User: The target is a bacterial haloacid dehalogenase: MNFLYDIGRVLLDFDFESSLSRLLPADCVNPRARLERLLERKDDFEAGKIEADAYIEWALGVMGSGASADQFRDAWRSIFTPNEPMWECVRELSAKGHRLILFSNINSIHCPWIFEKYPEFSLFDGAVLSYEVGTIKPQAEIYKHAFDAHRLDPGSTLYIDDLPENIAAGRAHGLHCWQYDLRDHESFEHWLGNFDL
The starting nanobody, numbered sequentially, is: EVQLVESGGGTVQPGGSLRLSCEVSGTFLFIKVMGWDRQAPGKQRELVATITVNGNTNYADSVKGRFAISRDKDKNTVYLEMNNLKPEDTAVYYCDVDYIESETGERIRSWGQGTQVTVSS

In silico complex, binder last:
Amino acid sequence: MNFLYDIGRVLLDFDFESSLSRLLPADCVNPRARLERLLERKDDFEAGKIEADAYIEWALGVMGSGASADQFRDAWRSIFTPNEPMWECVRELSAKGHRLILFSNINSIHCPWIFEKYPEFSLFDGAVLSYEVGTIKPQAEIYKHAFDAHRLDPGSTLYIDDLPENIAAGRAHGLHCWQYDLRDHESFEHWLGNFDL
Amino acid sequence: EVQLVESGGGTVQPGGSLRLSCEVSGTFLFIKVMGWDRQAPGKQRELVATITVNGNTNYADSVKGRFAISRDKDKNTVYLEMNNLKPEDTAVYYCDVDYIESETGERIRSWGQGTQVTVSS
């Protein structure tokens, strides 16, 4: 079987707010609201339209932060926690010879870092990464790219993602989709058991 | 794309030892497997040894116990320590790498130019 795997809230959990809040000025009145402004350019950054250094400079400006670019990089990178139940599943699927493809909206700071930090990503057989492709989920373009680049038949491909809009798009393309919830890995295992794997 | 730079080949007497190395450079998302193949004159290329990023090794039966594959994870370099060499080990040895290409995300396997190992009888 072929698998399309999201990274965020499927393979790695993350909390950028907790990590980045330490870079805010001490007199910041509404830290959460200020950090939420970083989402204003998130889609363009994940689409590869903004270089890493330009995003960092802009983000520090929005935060009103006196931190250096290196301090921002460290905080931006230090957000991840592996989802061990899913990594156990990935190891089993790989050992059985299933084909595993990463399918992620991700930026040019996170992607090289996570591959360096988490060597188990080497269990994957390919990748579709939004910042390299130039488009993001749930846009149809990135799904069509994934099918063409990796010669995937949607009718024989399982897709795991946590976001409902991404799952809706996956179903519209004929994928067998599961909307993953980190707090309920067992339901995913039951769904997966319906396939002859 | 990647570039593979092999070294360490040469001529030894039976029972001797050699250490091959291969440095992988260039652009890639991640390496899956590194290894060595060999091809003796008039024979088909055969797998000698592989090592995964997690350190799992595999060897051809003909070299088990005599050859040891290892890697330097910081330098993307793979080594083949060849001990108790026999005339039948005479071959061109090719470094190989199985990796995910940076721009395409596709799985690619690449080989080096090869280095000659000769065990004189």

Reply: Every structure and every effect on binding here is a model's prediction, with no assay behind it.

User: The first candidate carries V53T and E103G. The binder's Val53, in CDR2, rests on the target's Pro119 and Ser122, while Glu103, in CDR3, grazes target Glu132. Which way, if any, would binding move?

Reply: Upward, in the prediction, so this becomes the parent sequence. Thr53 keeps valine's contacts, and the Gly103 backbone hydrogen-bonds to Glu132. Removing an acid beside another acid may help, though the edits come together.

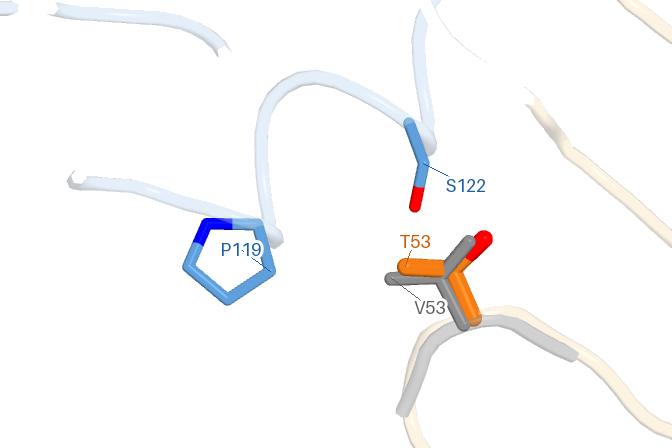
V53T beside target Pro119 and Ser122, with the old side chain gray, the new one orange and target residues blue. Each close-up shows one of several predicted models, with close polar atoms joined by dashes; the discussion ignores those that don't recur across predictions.

User: Would N58K, I100V and I108Q be a gain or a loss? Of these, only Ile100 in CDR3 has steady contacts, with target Asp125 and Gly126.

Reply: A predicted gain, and all three carry forward. The smaller Val100 touches just Gly126, while Lys58 and Gln108 make no lasting contact. The contacts don't explain the improvement.

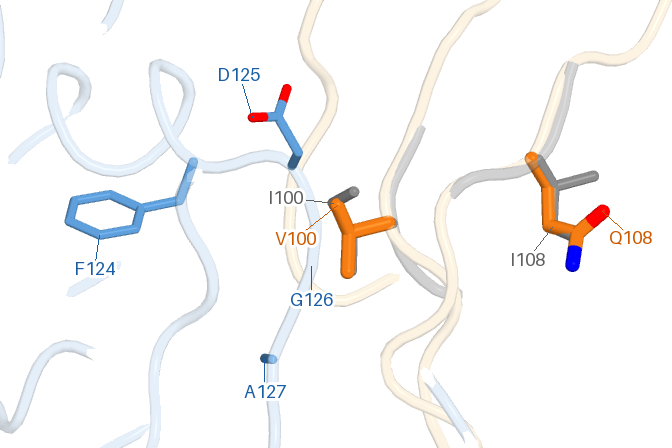
I100V and I108Q, with target Phe124 through Ala127.

User: Could N54L boost binding? Asn54, in CDR2, only brushes target Pro119, Glu120, Ser122 and Leu123.

Reply: Yes, a boost is predicted, and Leu54 joins the parent sequence. It settles against Pro119, Glu120 and Leu123. The proline ring and neighboring leucine offer a nonpolar surface that probably suits leucine better than a polar amide.

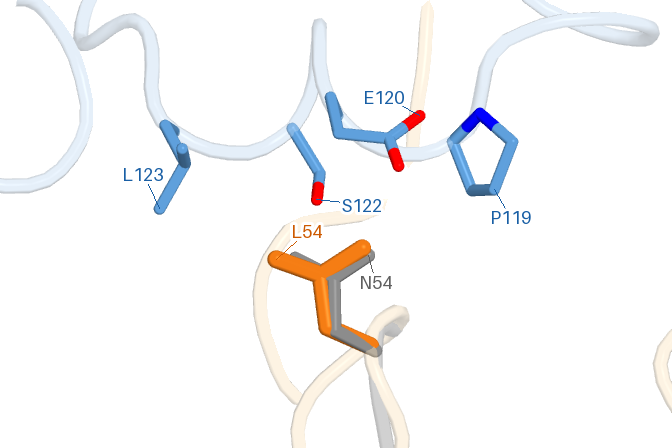
N54L with target Pro119, Glu120, Ser122 and Leu123.

User: Phe30, in CDR1, sits against target Phe115, Phe121, Ser122 and Phe124. Would F30N make the binder worse or better?

Reply: Far worse, by prediction. Asn30 only skims Phe115, Phe121 and Ser122, and the hydrogen bond from binder Ser102 to target Glu132 disappears. A small polar group presumably cannot fill this aromatic pocket.

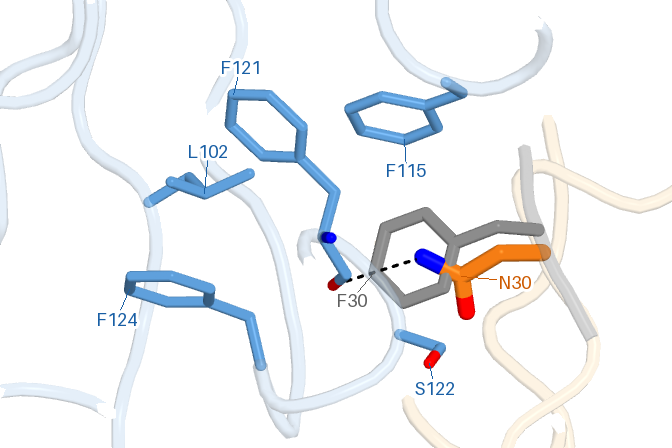
F30N with target Phe115, Phe121, Ser122 and Phe124.

User: Do T53S and L54K bring stronger binding than the parent sequence? Thr53 lies on target Pro119 and Ser122, and Leu54 on Pro119, Glu120 and Leu123.

Reply: No, predicted binding weakens sharply. Ser53 hardly reaches Ser122, Lys54 trades its packing for a salt bridge with Glu120, and binder Lys32 stops resting on target Phe124. An exposed ion pair probably cannot repay the packing lost at both positions.

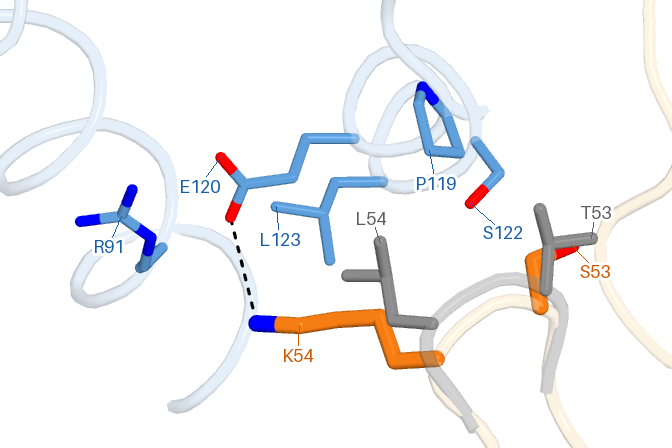
T53S and L54K with target Pro119, Glu120, Ser122 and Leu123.

User: Lys32, in CDR1, hydrogen-bonds to the target backbone at Ser122, Leu123 and Phe124, leans on Phe124 and forms a salt bridge with Asp125. Is the effect of K32L positive, negative or null?

Reply: Negative, as modelled. Leu32 makes only glancing contact with Ser122, Phe124 and Asp125. Backbone oxygens and an acid likely call for a positively charged hydrogen-bond donor, which leucine is not.

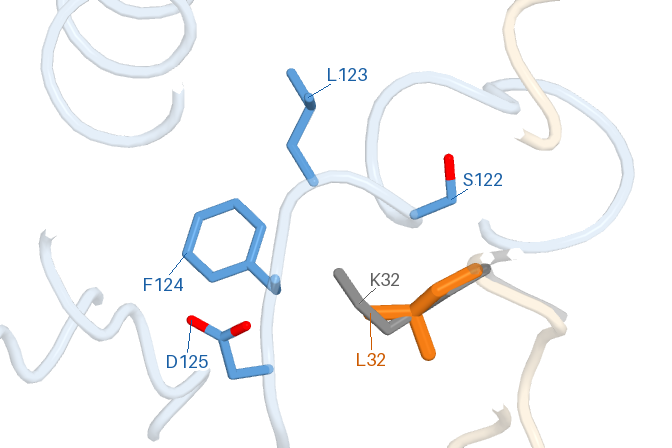
K32L with target Ser122 through Asp125.

User: Where would F30Y move binding, given Phe30's place among the target's phenylalanines?

Reply: Predicted binding stays about put, so Phe30 remains. Tyr30 preserves the packing and adds a hydrogen bond to the Phe124 backbone. The ring seems to be what counts, and the new bond may merely offset the cost of taking a hydroxyl out of water.

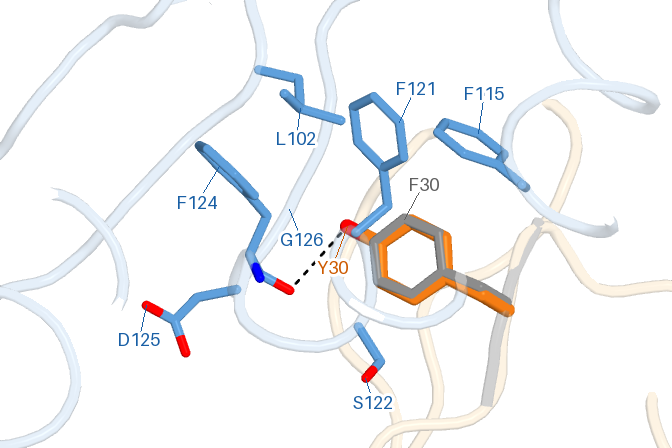
F30Y with target Phe115, Phe121, Ser122 and Phe124.

User: Would K32T, replacing the lysine that binds the target's backbone and Asp125, be a gain or a loss?

Reply: A predicted loss. Thr32 simply rests on Ser122. Although polar, it is uncharged and probably too short to reach lysine's partners.

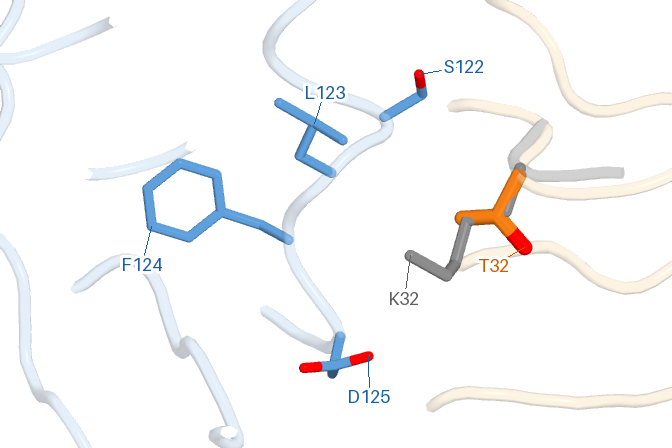
K32T with target Ser122 through Asp125.

User: Could L54F with S102Q boost binding? Leu54 covers target Pro119, Glu120 and Leu123, and the binder's Ser102, in CDR3, hydrogen-bonds to Glu132.

Reply: No, the pair is predicted to reduce it. Phe54 keeps leucine's partners and Thr53 gains a hydrogen bond to target Ser122, but Gln102 scarcely meets Glu132. The lost serine bond is a plausible cause, though the bulkier ring could contribute.

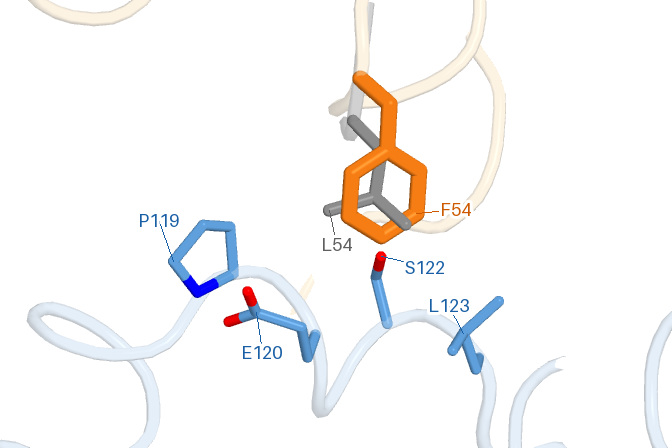
L54F with target Pro119, Glu120, Ser122 and Leu123.

User: Would K32R be worse or better than the lysine, with its bonds to target Ser122 through Asp125?

Reply: Neither, in the model, and Lys32 stays. Arg32 retains the Asp125 salt bridge and the hydrogen bond to the Phe124 backbone. Alongside leucine and threonine, this suggests that a long, positive side chain is the requirement.

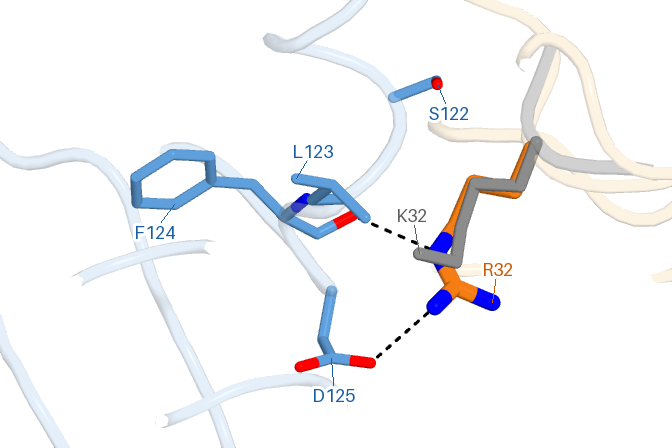
K32R with target Ser122 through Asp125.

User: Do V33S, T53V and E101L strengthen binding? Val33 and Glu101 have no regular target contact, while Thr53 touches Pro119 and Ser122.

Reply: No, predicted binding roughly matches the parent sequence, which is kept. Ser33 and Leu101 remain uninvolved, and Val53 sits on the same residues as threonine. Their shared branched shape may matter more than the hydroxyl.

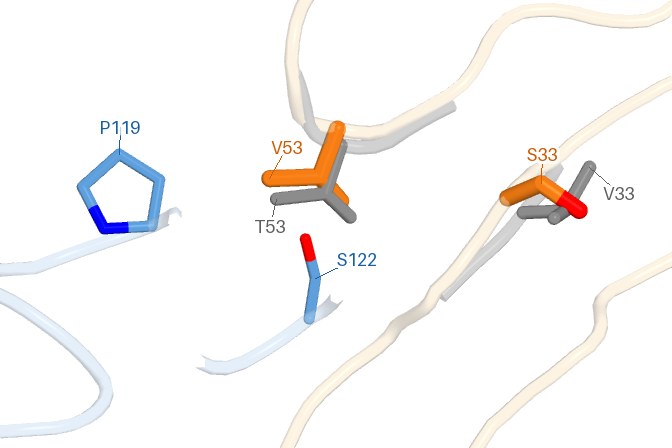
T53V and V33S, with target Pro119 and Ser122.

User: Is the effect of L54R, T104S and R109H positive, negative or null? Leu54 lies on target Pro119, Glu120 and Leu123, Thr104 grazes Ala127, Glu132 and His150, and Arg109 has no steady contact.

Reply: The predicted effect is negative. Arg54 touches Leu123 and forms a salt bridge with Glu120, but leaves Pro119 and approaches target Arg91. Ser104 skims Ala127 and His150, and His109 stays uninvolved. Repulsion from Arg91 and poorer packing may be responsible, but no edit is isolated.

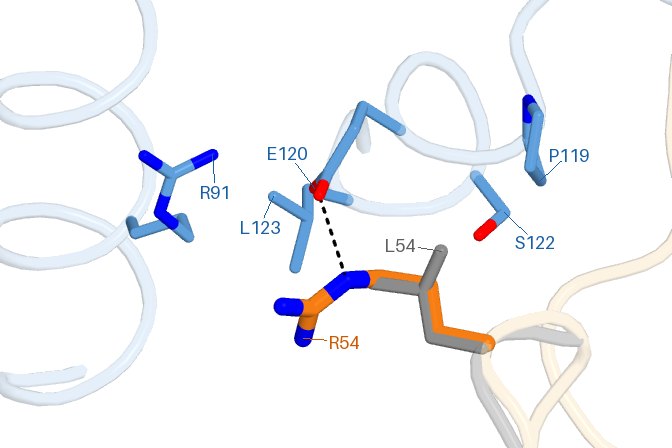
L54R with target Arg91, Pro119, Glu120 and Leu123.

User: Which way would L29F, S102G and G105S move binding? Leu29, in CDR1, contacts target Phe115 and Leu129, Ser102 bonds to Glu132, and Gly105, in CDR3, makes a backbone-to-backbone hydrogen bond with Ala127.

Reply: Far downward, by prediction. The model finds no reliable placement for the binder, so new contacts are unknown. Glycine cannot make serine's side-chain bond, and added bulk at 29 or 105 might crowd the interface.

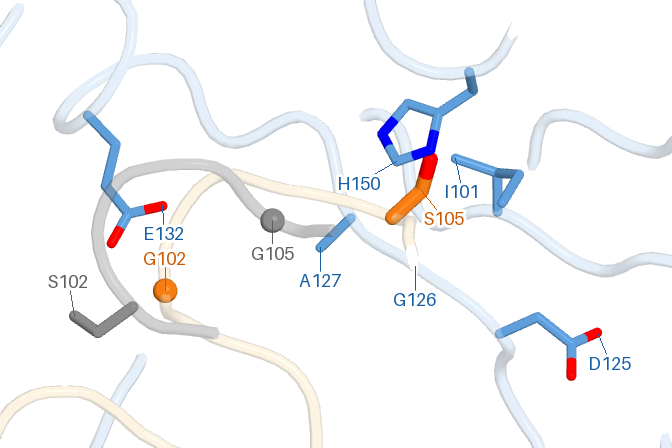
G105S and S102G, laid onto the parent sequence's pose, with target Ala127 and Glu132.

User: Would F30Y, L54F and S102G together be a gain or a loss? They replace the residues at the target's aromatic pocket, its Pro119 and Leu123 patch, and Glu132, respectively.

Reply: A computed loss. Both rings keep the old packing, Tyr30 bonds to the Phe124 backbone and Thr53 to Ser122. However, Gly102 hardly touches Glu132, and Lys32 no longer leans on Phe124. Since F30Y alone is about neutral, suspicion falls on positions 54 and 102.

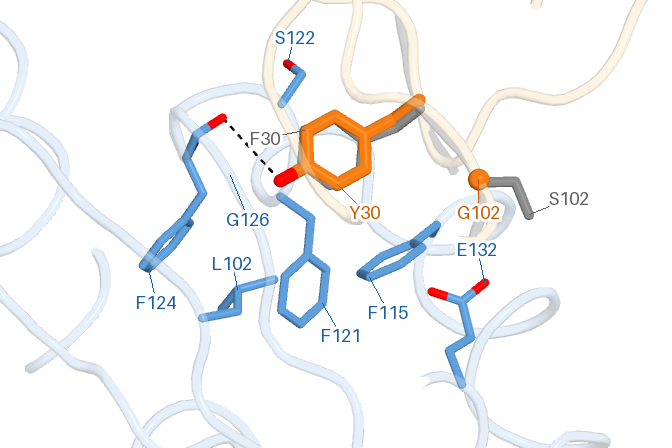
F30Y and S102G with target Phe115, Phe121, Phe124 and Glu132.

User: Could F30R, replacing the ring that touches target Phe115, Phe121, Ser122 and Phe124, boost binding?

Reply: No, predicted binding falls steeply, and no dependable pose emerges. Burying a charge in this nonpolar pocket is likely costly, and arginine lacks the aromatic ring.

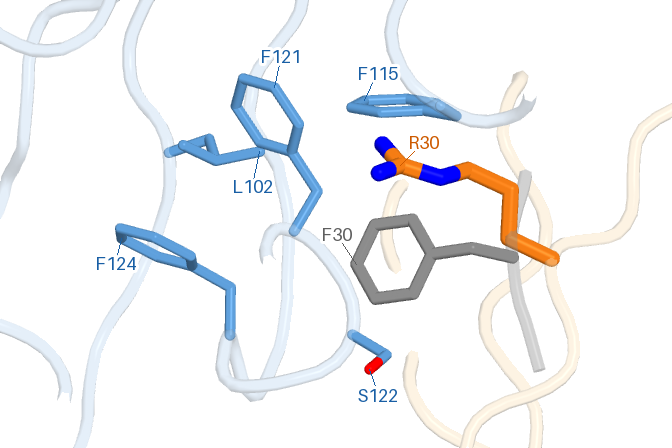
F30R, laid onto the parent sequence's pose, with target Phe115, Phe121 and Phe124.

User: Would L29V, T53L and V100I make binding worse or better? Leu29 meets target Phe115 and Leu129, Thr53 meets Pro119 and Ser122, and Val100 meets Gly126.

Reply: Worse, as modelled. Val29 and Leu53 keep the same partners and Ile100 regains Asp125, yet binder Ser102 loses its bond to Glu132. The size changes may shift the loops, though the contacts don't single out a cause.

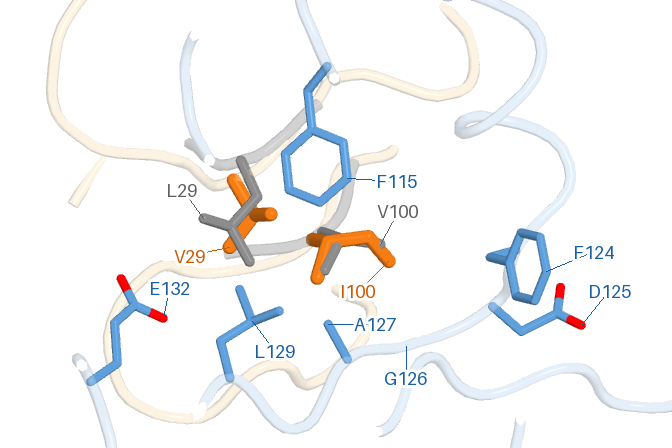
L29V and V100I with target Phe115, Asp125, Gly126 and Leu129.

User: Do T53V, L54A and G105A yield stronger binding? Thr53 and Leu54 cover the target patch around Pro119, and Gly105 pairs with the Ala127 backbone.

Reply: No, predicted binding is much weaker. Val53 touches only Ser122, Ala54 loses steady contact, and Ser102 lets go of Glu132. Ala105 keeps the backbone bond and also presses on Ala127. Uncovering the nonpolar patch is a likely cause, although strain from Ala105 cannot be excluded.

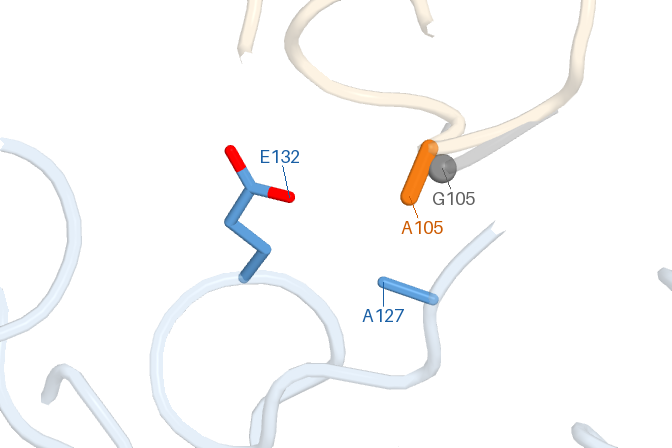
G105A with target Ala127 and Glu132.

User: Is the effect of L29H with F30R positive, negative or null? Leu29 lies on target Phe115 and Leu129, and Phe30 occupies the adjoining pocket.

Reply: Strongly negative in the prediction, with no trustworthy pose. F30R does that alone, so little can be inferred about His29.

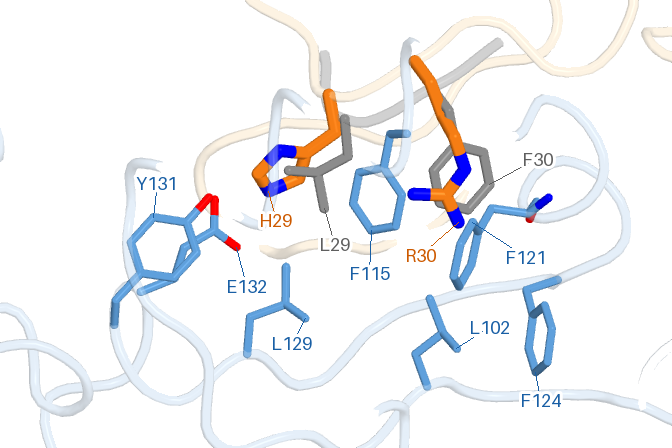
F30R and L29H, laid onto the parent sequence's pose, with target Phe115, Phe121, Phe124 and Leu129.

User: Which design is best overall?

Reply: The third candidate, carrying V53T, N54L, N58K, I100V, E103G and I108Q. It has a confidently modelled interface and is predicted to bind far better than the start.

Its sequence is: EVQLVESGGGTVQPGGSLRLSCEVSGTFLFIKVMGWDRQAPGKQRELVATITTLGNTKYADSVKGRFAISRDKDKNTVYLEMNNLKPEDTAVYYCDVDYVESGTGERQRSWGQGTQVTVSS

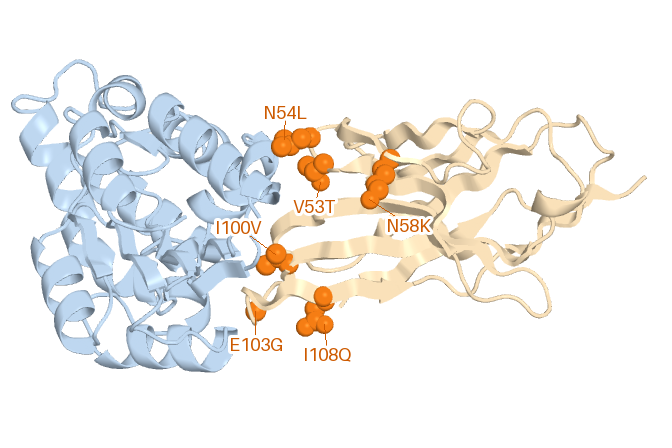
The final complex, with the target pale blue, the binder pale orange and side chains that differ from the start as orange spheres.

User: What does this target want from a binder?

Reply: In CDR1, the predictions favor phenylalanine or tyrosine at 30, against target Phe115, Phe121 and Phe124, and lysine or arginine at 32, for Asp125 and the nearby backbone. In CDR2, they favor leucine at 54, over Pro119 and Leu123, with threonine or valine at 53.

Evidence elsewhere is less direct. The best design has Leu29 on target Phe115 and Leu129, and Val100 on Gly126. Its Ser102 and Gly103 hydrogen-bond to Glu132, Gly105 pairs with the Ala127 backbone, and Arg107, never varied, forms a salt bridge with Asp125.

The predictions argue against a small polar or charged residue at 30 and a neutral one at 32. More tentatively, since those edits come in combinations, they disfavor replacing Ser102 or trading Leu54's packing for a salt bridge.